# Designing a minibinder against a transposase zinc-ribbon protein

The target is a transposase zinc-ribbon domain-containing protein from Moraxellaceae.

Target sequence: MPALATTHSLNDYLKLPISRYREQLRQGNAQSIEVSYTHRSKPYQYSIQLTKTSCNYGGNRYWWLCPKCYQRTSTLYCAGLYVCRHCIGANYGSQLQQPIDRIYSNLNALRERLGWQVGIIHGIGERPKGMHHSTYERLLVEYEQLTNKLIRTFY

Starting binder sequence: MSEEEKRELEKIKKGEKILEKAEKAKKGSKEHKEALQELFNMLIELRIKYGPTEELKEFAKSFFKVLGQ

Predicted starting complex, target first:
């Protein structure tokens, strides 16, 4: 049985390195850069703030300020907004993998209590021997609620 | 269309063909179950990799409709 996809790479995201704007920034007049793009059929248009630091050799080095966490970074990654690598990891992996895994585990625990085969693809089973009808009906409602929670993770 | 959008759409189109085969297969058969399991694994992979998209949302609705039959 194939494992769930658990690995993502920064290479899987569109990148926006500050070096792409090196020529524009040499003019010395920018405090932000406006971006306009479509990502997953949603339009985005907004300004991304910059900061600069002094170089040892007398020039300035420009950095993005991450729109989400405001830390300096040289590269942003598109996950809807352009955000830093820290915000990619924290927002994407933590937010999604835990809820799906938890919901799926709870569904399987409930299936085991109902005497059903593990795995949602096996569908609704029958009332187990010795379980009161009112208890069974209550557990079916709980199963449906958990299933709806799982479905909503894809919205 | 971005490269990421193209890659996701390609996988969803492949998944739509698999879902059609699952609908035609006898409910409860090995073919039906294997197709549904493959599609569920694909849904998880795409959600993690590309986030919530309208294309994925619509495909997930179709998948869970077939699963609930």
């Amino acid at each position: 049985m194939p494992a769930l996809a658990t690995t993502h790479s920064l290479n899987d995201y569109l990148k926006l390195p500050i070096s792409r704007y090196r020529e524009q920034l040499r003019q010395g007049n920018a405090q932000s850069i406006e971006v306009s793009y479509t990502h997953r059929s949603k339009p985005y248009q907004y300004s991304i703030q910059l900061t600069k630091t002094s170089c040892n050799y007398g020039g300035n080095r420009y950095w993005w300020l991450c729109p989400k966490c405001y830390q300096r970074t040289s590269t942003l990654y598109c996950a809807g907004l352009y955000v830093c690598r820290h915000c990619i990891g924290a927002n994407y992996g933590s937010q999604l993998q835990q809820p799906i895994d938890r919901i799926y585990s709870n569904l399987n625990a409930l299936r085991e209590r109902l005497g059903w085969q593990v795995g949602i693809i096996h569908g609704i089973g029958e009332r187990p021997k010795g379980m009161h009808h009112s208890t069974y009906e209550r557990l079916l409602v709980e199963y449906e609620q958990l299933t709806n929670k799982l479905i909503r993770t894809f919205y | 269309m971005s490269e990421e959008e193209k890659r996701e759409l390609e996988k969803i189109k492949k998944g739509e063909k698999i879902l059609e085969k699952a609908e035609k297969a006898k409910k409860g058969s090995k073919e039906h179950k294997e197709a549904l399991q493959e599609l569920f694994n694909m849904l998880i992979e795409l959600r993690i990799k590309y986030g919530p998209t309208e294309e994925l949302k619509e495909f997930a609705k179709s998948f869970f409709k077939v699963l609930g039959q």

Every structure and outcome here is a computer model's prediction, not a measurement made at the bench.

1. What do L43T, K49E and V66I do to the starting binder? The variant ranks far worse, so the starting binder remains the working design. Leu43, on binder helix 2, rests against the target's Phe154, while Lys49 and Val66 have no lasting contact with the target. The variant cannot be placed reliably. A shorter, more polar threonine may cover the phenylalanine poorly, though the other mutations could also contribute.

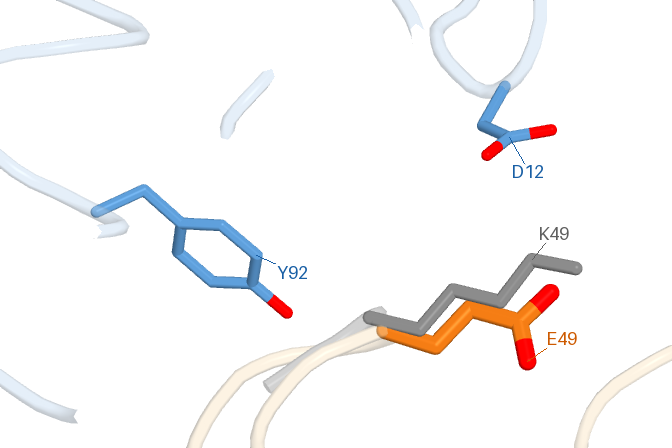
K49E with target Asp12 and Tyr92; close-ups show the old side chain in gray, the new one in orange and target residues in blue. Each close-up shows one of several predicted models, with close polar atoms joined by dashes; the text follows the consensus of the predictions, so the two can differ.

2. How does the binder respond to R7Y, F40Y and F64W? It becomes a much poorer predicted binder, with no dependable pose. Its Arg7 lies outside the interface, but Phe40 meets target Tyr104, Ile120 and Leu150, and Phe64 meets target Leu150, Ile151 and Phe154. This largely hydrophobic surface may have little room for an added hydroxyl or a bigger ring.

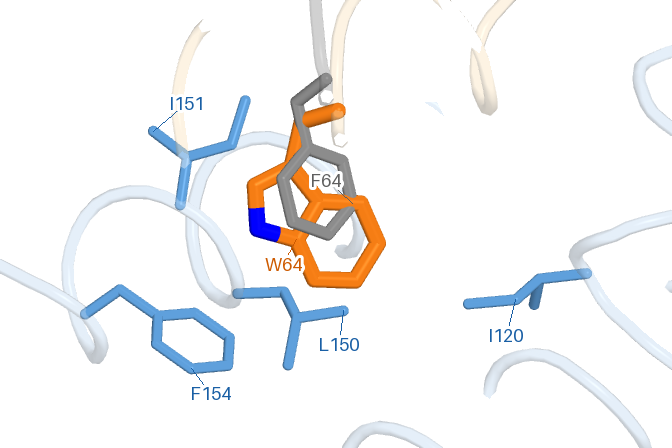
F64W with target Ile120, Leu150, Ile151 and Phe154.

3. What about E4Q, N41L and R47M? The predicted effect is strongly negative, and the binder's position becomes uncertain. Of the original residues, only Arg47 steadily engages the target, lying against its Leu96 and Phe154 and hydrogen bonding to its Thr153 backbone. Methionine's side chain cannot donate that bond, a plausible but unisolated cause.

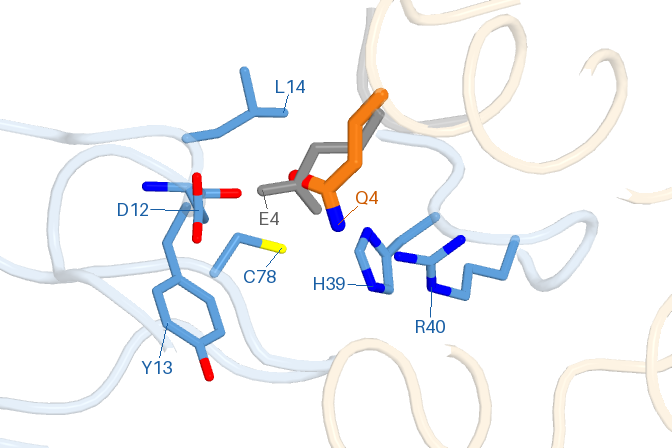
E4Q with target residues including Asp12, Tyr13, His39 and Arg40.

4. What happens with Q37V alone? It is predicted to destabilize the complex severely. Binder Gln37 only grazes target Ile121, yet with valine no convincing pose emerges. The contacts do not explain so large an effect, although valine's branched side chain is generally less at home in a helix.

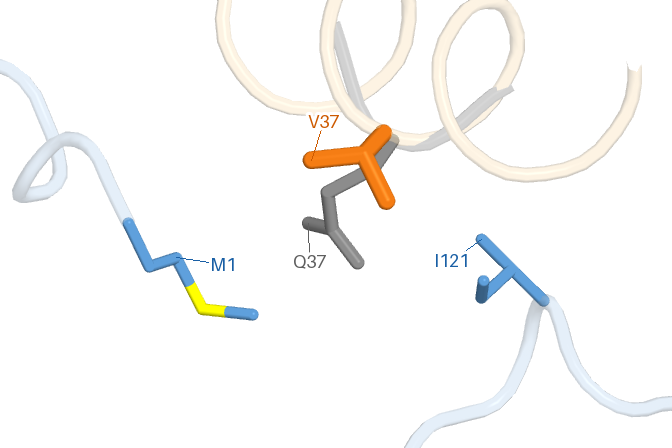
Q37V with target Met1 and Ile121.

5. How do E4W, E5Q, L36N and I44N fare together? They rank far worse, leaving no trustworthy model of the complex. Binder Glu4 and Glu5 make no regular target contact, whereas Leu36 leans on target Ile121, and Ile44 on target Ile100 and Phe154. Polar asparagines probably make poor partners for these oily side chains.

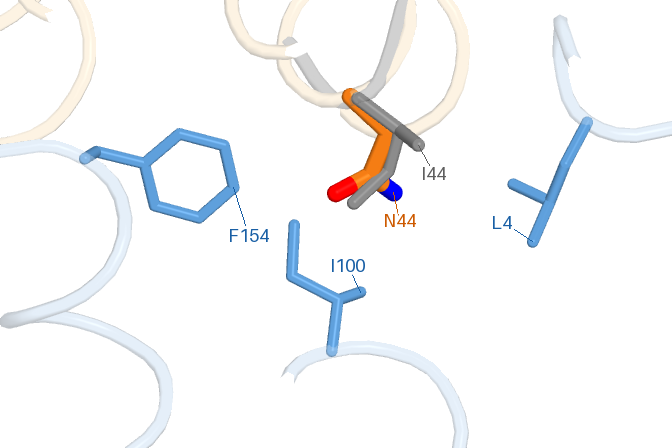
I44N with target Leu4, Ile100 and Phe154.

6. What is the effect of E5T? The variant ranks about the same and is not kept. The binder's pose moves, but neither glutamate nor threonine at this helix 1 position holds a contact with the target, which fits the neutral result.

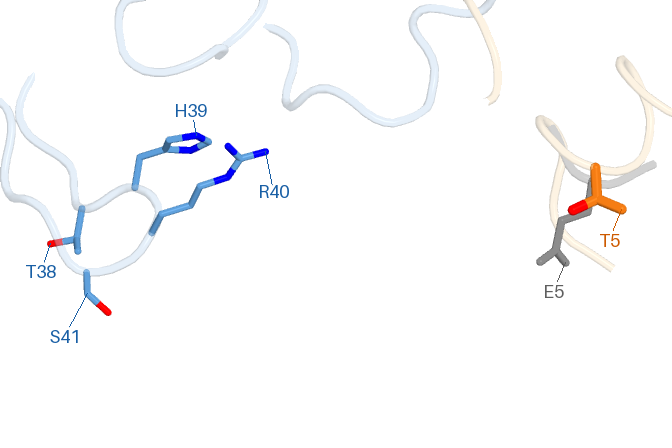
E5T with target Thr38, His39, Arg40 and Ser41.

7. Where do E8L, I44M, I48E and K57R take the design? The result is a poorer predicted binder. In an altered pose, binder Met44 keeps isoleucine's contact with target Ile100 but loses Phe154. Binder positions 48 and 57 still meet target Gln97 and Tyr155, respectively, and position 8 stays off the interface. The lost packing or the new negative charge at 48 could be responsible, but this variant cannot separate them.

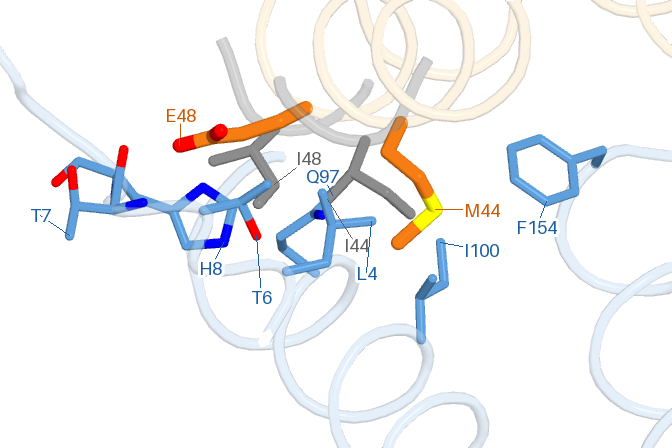
I48E and I44M with target residues including Gln97, Ile100 and Phe154.

8. What if I44M and K57R come with S62A? The predicted effect is positive, and all three enter the working design. As the binder repositions, Met44 lies against target Ile100 and Tyr104, where isoleucine met Ile100 and Phe154. Binder Arg47 trades target Leu96 for packing against Ile100 and Thr153, and binder Ile48 also reaches Ile100. Arg57 retains the contact with target Tyr155, while position 62 makes none. No mutation can take sole credit, but the comparison casts suspicion on E8L or I48E in the previous variant.

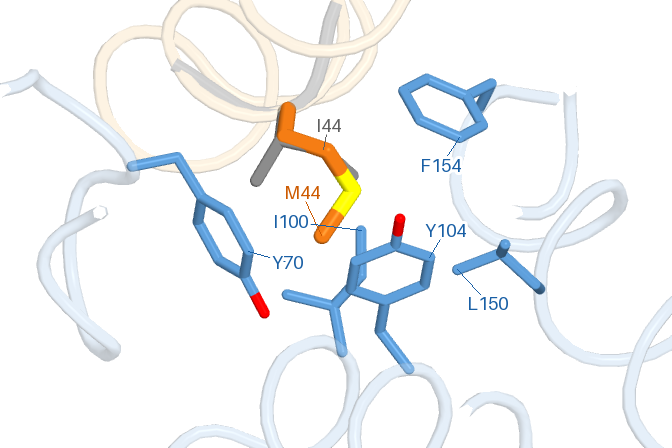
I44M with target Tyr70, Ile100, Tyr104, Leu150 and Phe154.

9. What comes of N41V, A60W, K61W and F64Y? They are predicted to destabilize the complex greatly, and no reliable pose remains. Binder Asn41 has no steady partner, but on helix 3, Ala60 sits against target Phe154, Lys61 against target Tyr155, and Phe64 against target Ile151 and Phe154. Enlarging all three may crowd this face, especially where tryptophan replaces a tiny alanine.

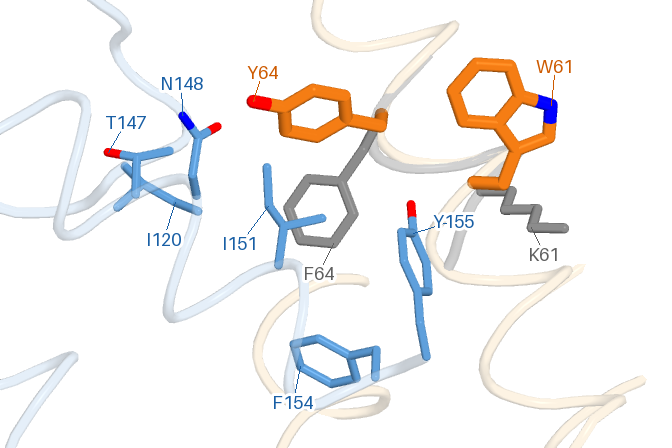
F64Y and K61W with target residues including Ile151, Phe154 and Tyr155.

10. How does I48K play out? It is predicted to stabilize the complex and joins the working design. Binder Ile48 touches target Tyr70 and Ile100; in a shifted pose, lysine lies along Ile100 and Asp101 and forms a salt bridge with the aspartate. Lysine seems suited to this mixed site, offering a hydrocarbon stem to the isoleucine and a positive tip to the acid. The nearby Asp101 might also have disfavored the earlier glutamate.

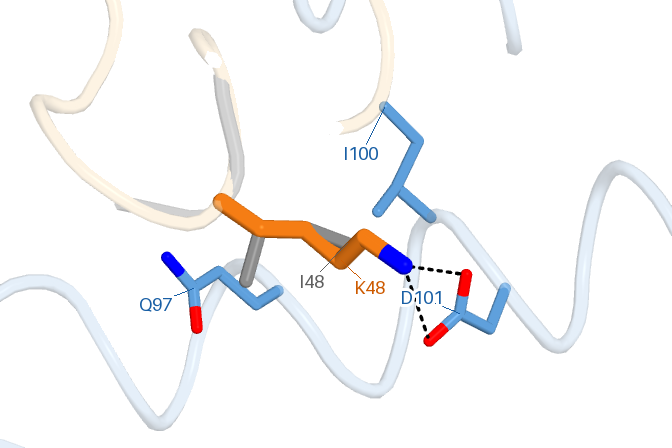
I48K with target Gln97, Ile100 and Asp101.

11. What do K33I, L43V, M44I and K48I do as a set? The variant ranks far worse. The pose changes, and binder position 48 gives up target Ile100 and the Asp101 salt bridge for His8. Position 44 leaves target Ile100 and Tyr104 for Phe154. Binder Arg47 also loses target Ile100, and binder Leu56 and Ala60 lose target Phe154. Val43 still reaches that ring, and Ile33 adds target His122 to Ile121, but these apparently cannot offset the losses around Ile100.

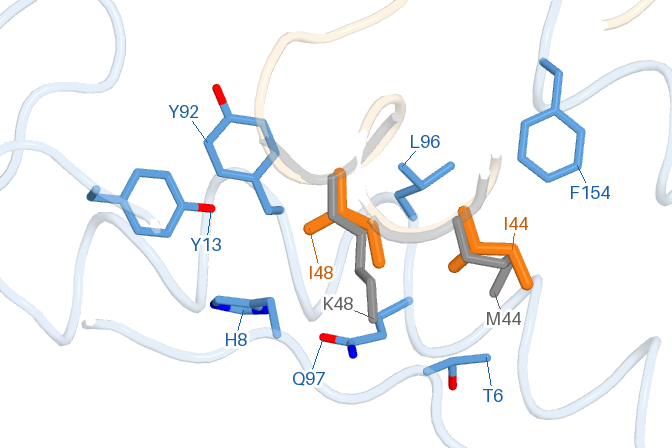
K48I and M44I with target residues including His8, Gln97 and Phe154.

12. And L43V with M44K and K48R? This is a much poorer predicted binder, with no well-defined placement. Arginine could in principle preserve Lys48's salt bridge to target Asp101. However, M44K puts a charge where methionine meets target Ile100 and Tyr104, and L43V shortens a partner of target Phe154. Either could hurt, so arginine's own effect is unresolved.

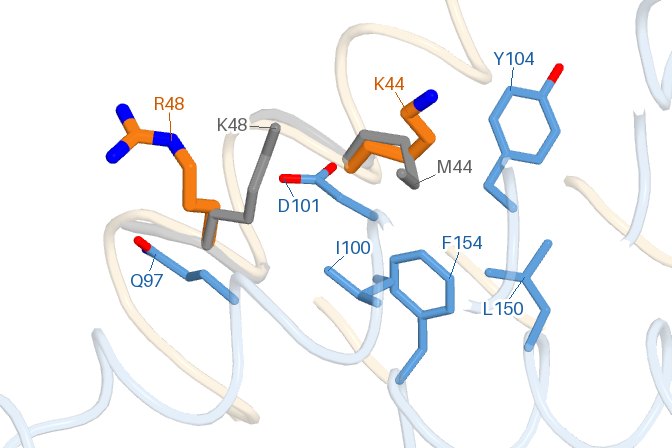
K48R and M44K with target residues including Ile100, Asp101 and Tyr104.

13. What follows from E4W, L56F, R57I and K61I? The predicted effect is large and negative, and the complex is no longer modelled with confidence. In the working design, Glu4 is off the interface, Leu56 touches target Phe154, and Arg57 and Lys61 both touch target Tyr155. Short, branched isoleucines may lack the reach of those flexible, charged residues, and phenylalanine may crowd position 56.

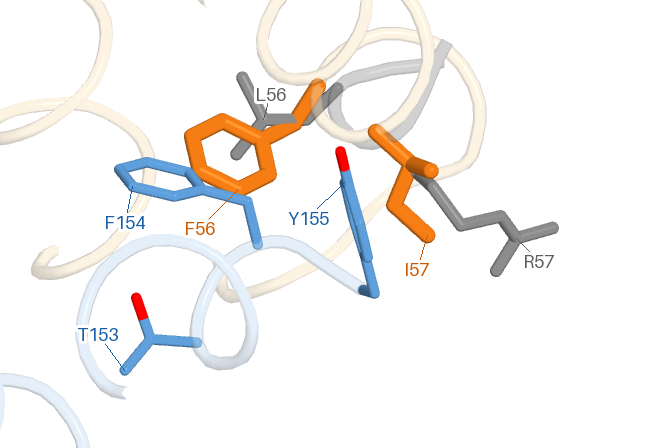
R57I and L56F with target Thr153, Phe154 and Tyr155.

14. How does a variant with E8M, K33N, P52K and K61R compare? It ranks better and becomes the working design. In the binder's loop, Pro52 only brushes target residues 153 to 155, whereas Lys52 settles against Tyr155. Asn33 adds target His122 to Ile121, Arg61 keeps target Tyr155, and position 8 remains uninvolved. Elsewhere, binder Asn41 and Met44 gain target Tyr70, and Lys48 hydrogen bonds to the target's Lys68 backbone, although binder Leu56 loses target Phe154. The added contacts may explain the gain, which belongs to the four mutations as a group.

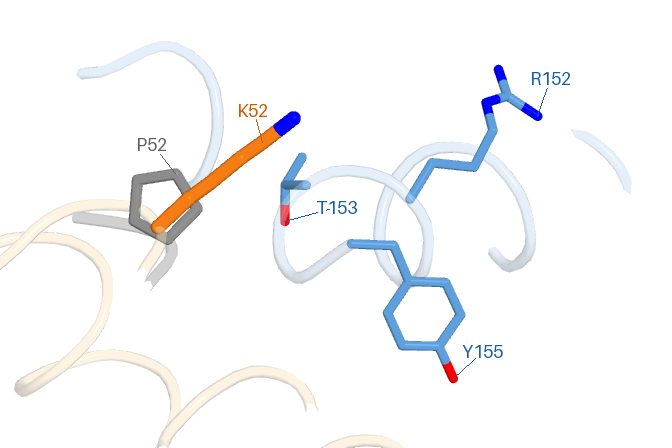
P52K with target Arg152, Thr153 and Tyr155.

15. What does T53S change? The predicted effect is neutral, and the working design keeps threonine. Neither side chain at this binder loop position engages the target consistently, so removing a methyl group seems to matter little.

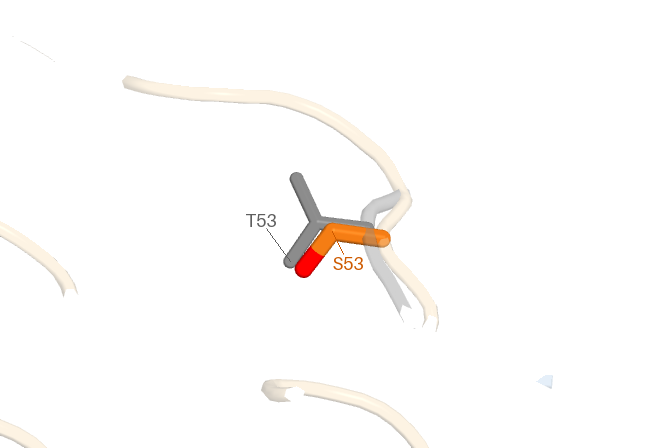
T53S, with no target residue near enough to draw.

16. How does A35L perform? It gives a comparable predicted binder and is not carried forward. Position 35 belongs to binder helix 2, which supplies much of the interface, but neither alanine nor leucine finds a steady target partner. The extra bulk presumably points elsewhere.

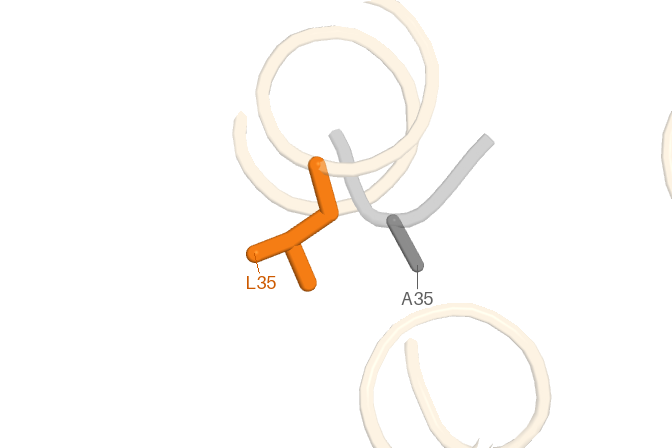
A35L, with no target residue within drawing range.

17. What is the result of L43Y? It is predicted to destabilize the complex sharply and is set aside. Binder Leu43 nestles against target Phe154, and with tyrosine there is no credible pose. A larger, rigid ring with a polar tip probably does not fit. The earlier threonine and valine variants also suggest a need for leucine's shape, though they carry other mutations.

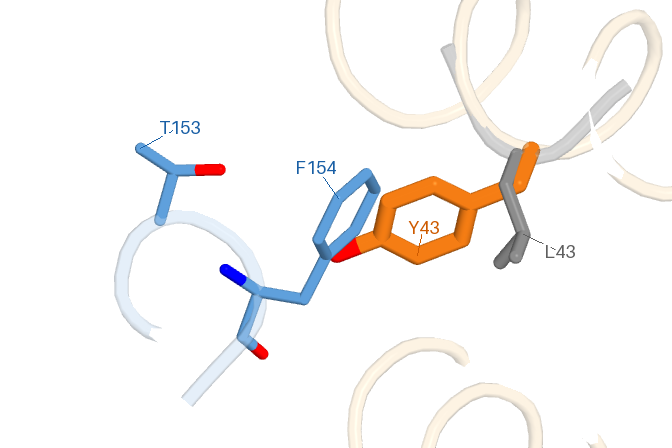
L43Y with target Thr153 and Phe154.

The best design overall is variant 14, which differs from the start by E8M, K33N, I44M, I48K, P52K, K57R, K61R and S62A. It is a far better predicted binder than the starting sequence, and its interface is modelled with confidence.

Final binder sequence: MSEEEKRMLEKIKKGEKILEKAEKAKKGSKEHNEALQELFNMLMELRKKYGKTEELREFARAFFKVLGQ

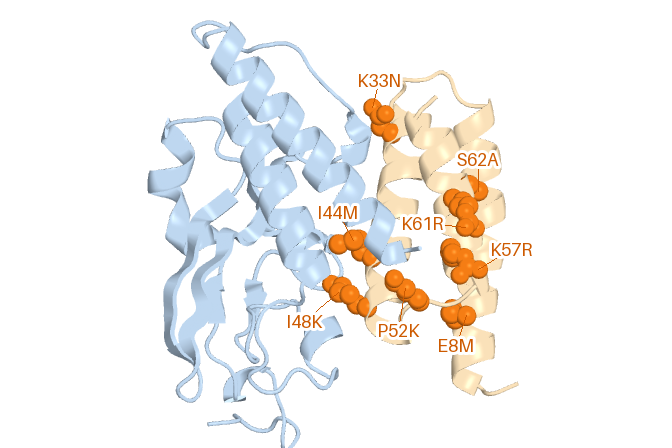
The whole final complex, with the target in pale blue, the binder in pale orange and side chains that differ from the start as orange spheres.

For this target, the predictions favor a closely fitted hydrophobic face on binder helices 2 and 3. Binder Leu43, Ala60 and Phe64 gather around target Phe154, Phe40 covers target Tyr104, Ile120 and Leu150, and binder Leu36 and Leu67 meet target Ile121. Position 44 appears to want a nonpolar side chain, with methionine spanning target Tyr70, Ile100 and Tyr104 in the best design.

Around that face, the predictions favor long, positively charged residues. The clearest case is Lys48, which pairs with target Asp101 and improves the ranking on its own. Binder Arg47 hydrogen bonds to the target's Thr153 backbone, and binder Lys52, Arg57 and Arg61 lie against target Tyr155, though their separate contributions are untested.

The firmest things to avoid in the binder are tyrosine at 43 and valine at 37, each predicted to be very damaging alone. Combined mutations also argue, less directly, against polar residues at 36 and 44, shorter ones at 43, an acid at 48, replacing Arg47, isoleucines at 57 and 61, and bulkier aromatics at 40, 56, 60, 61 and 64.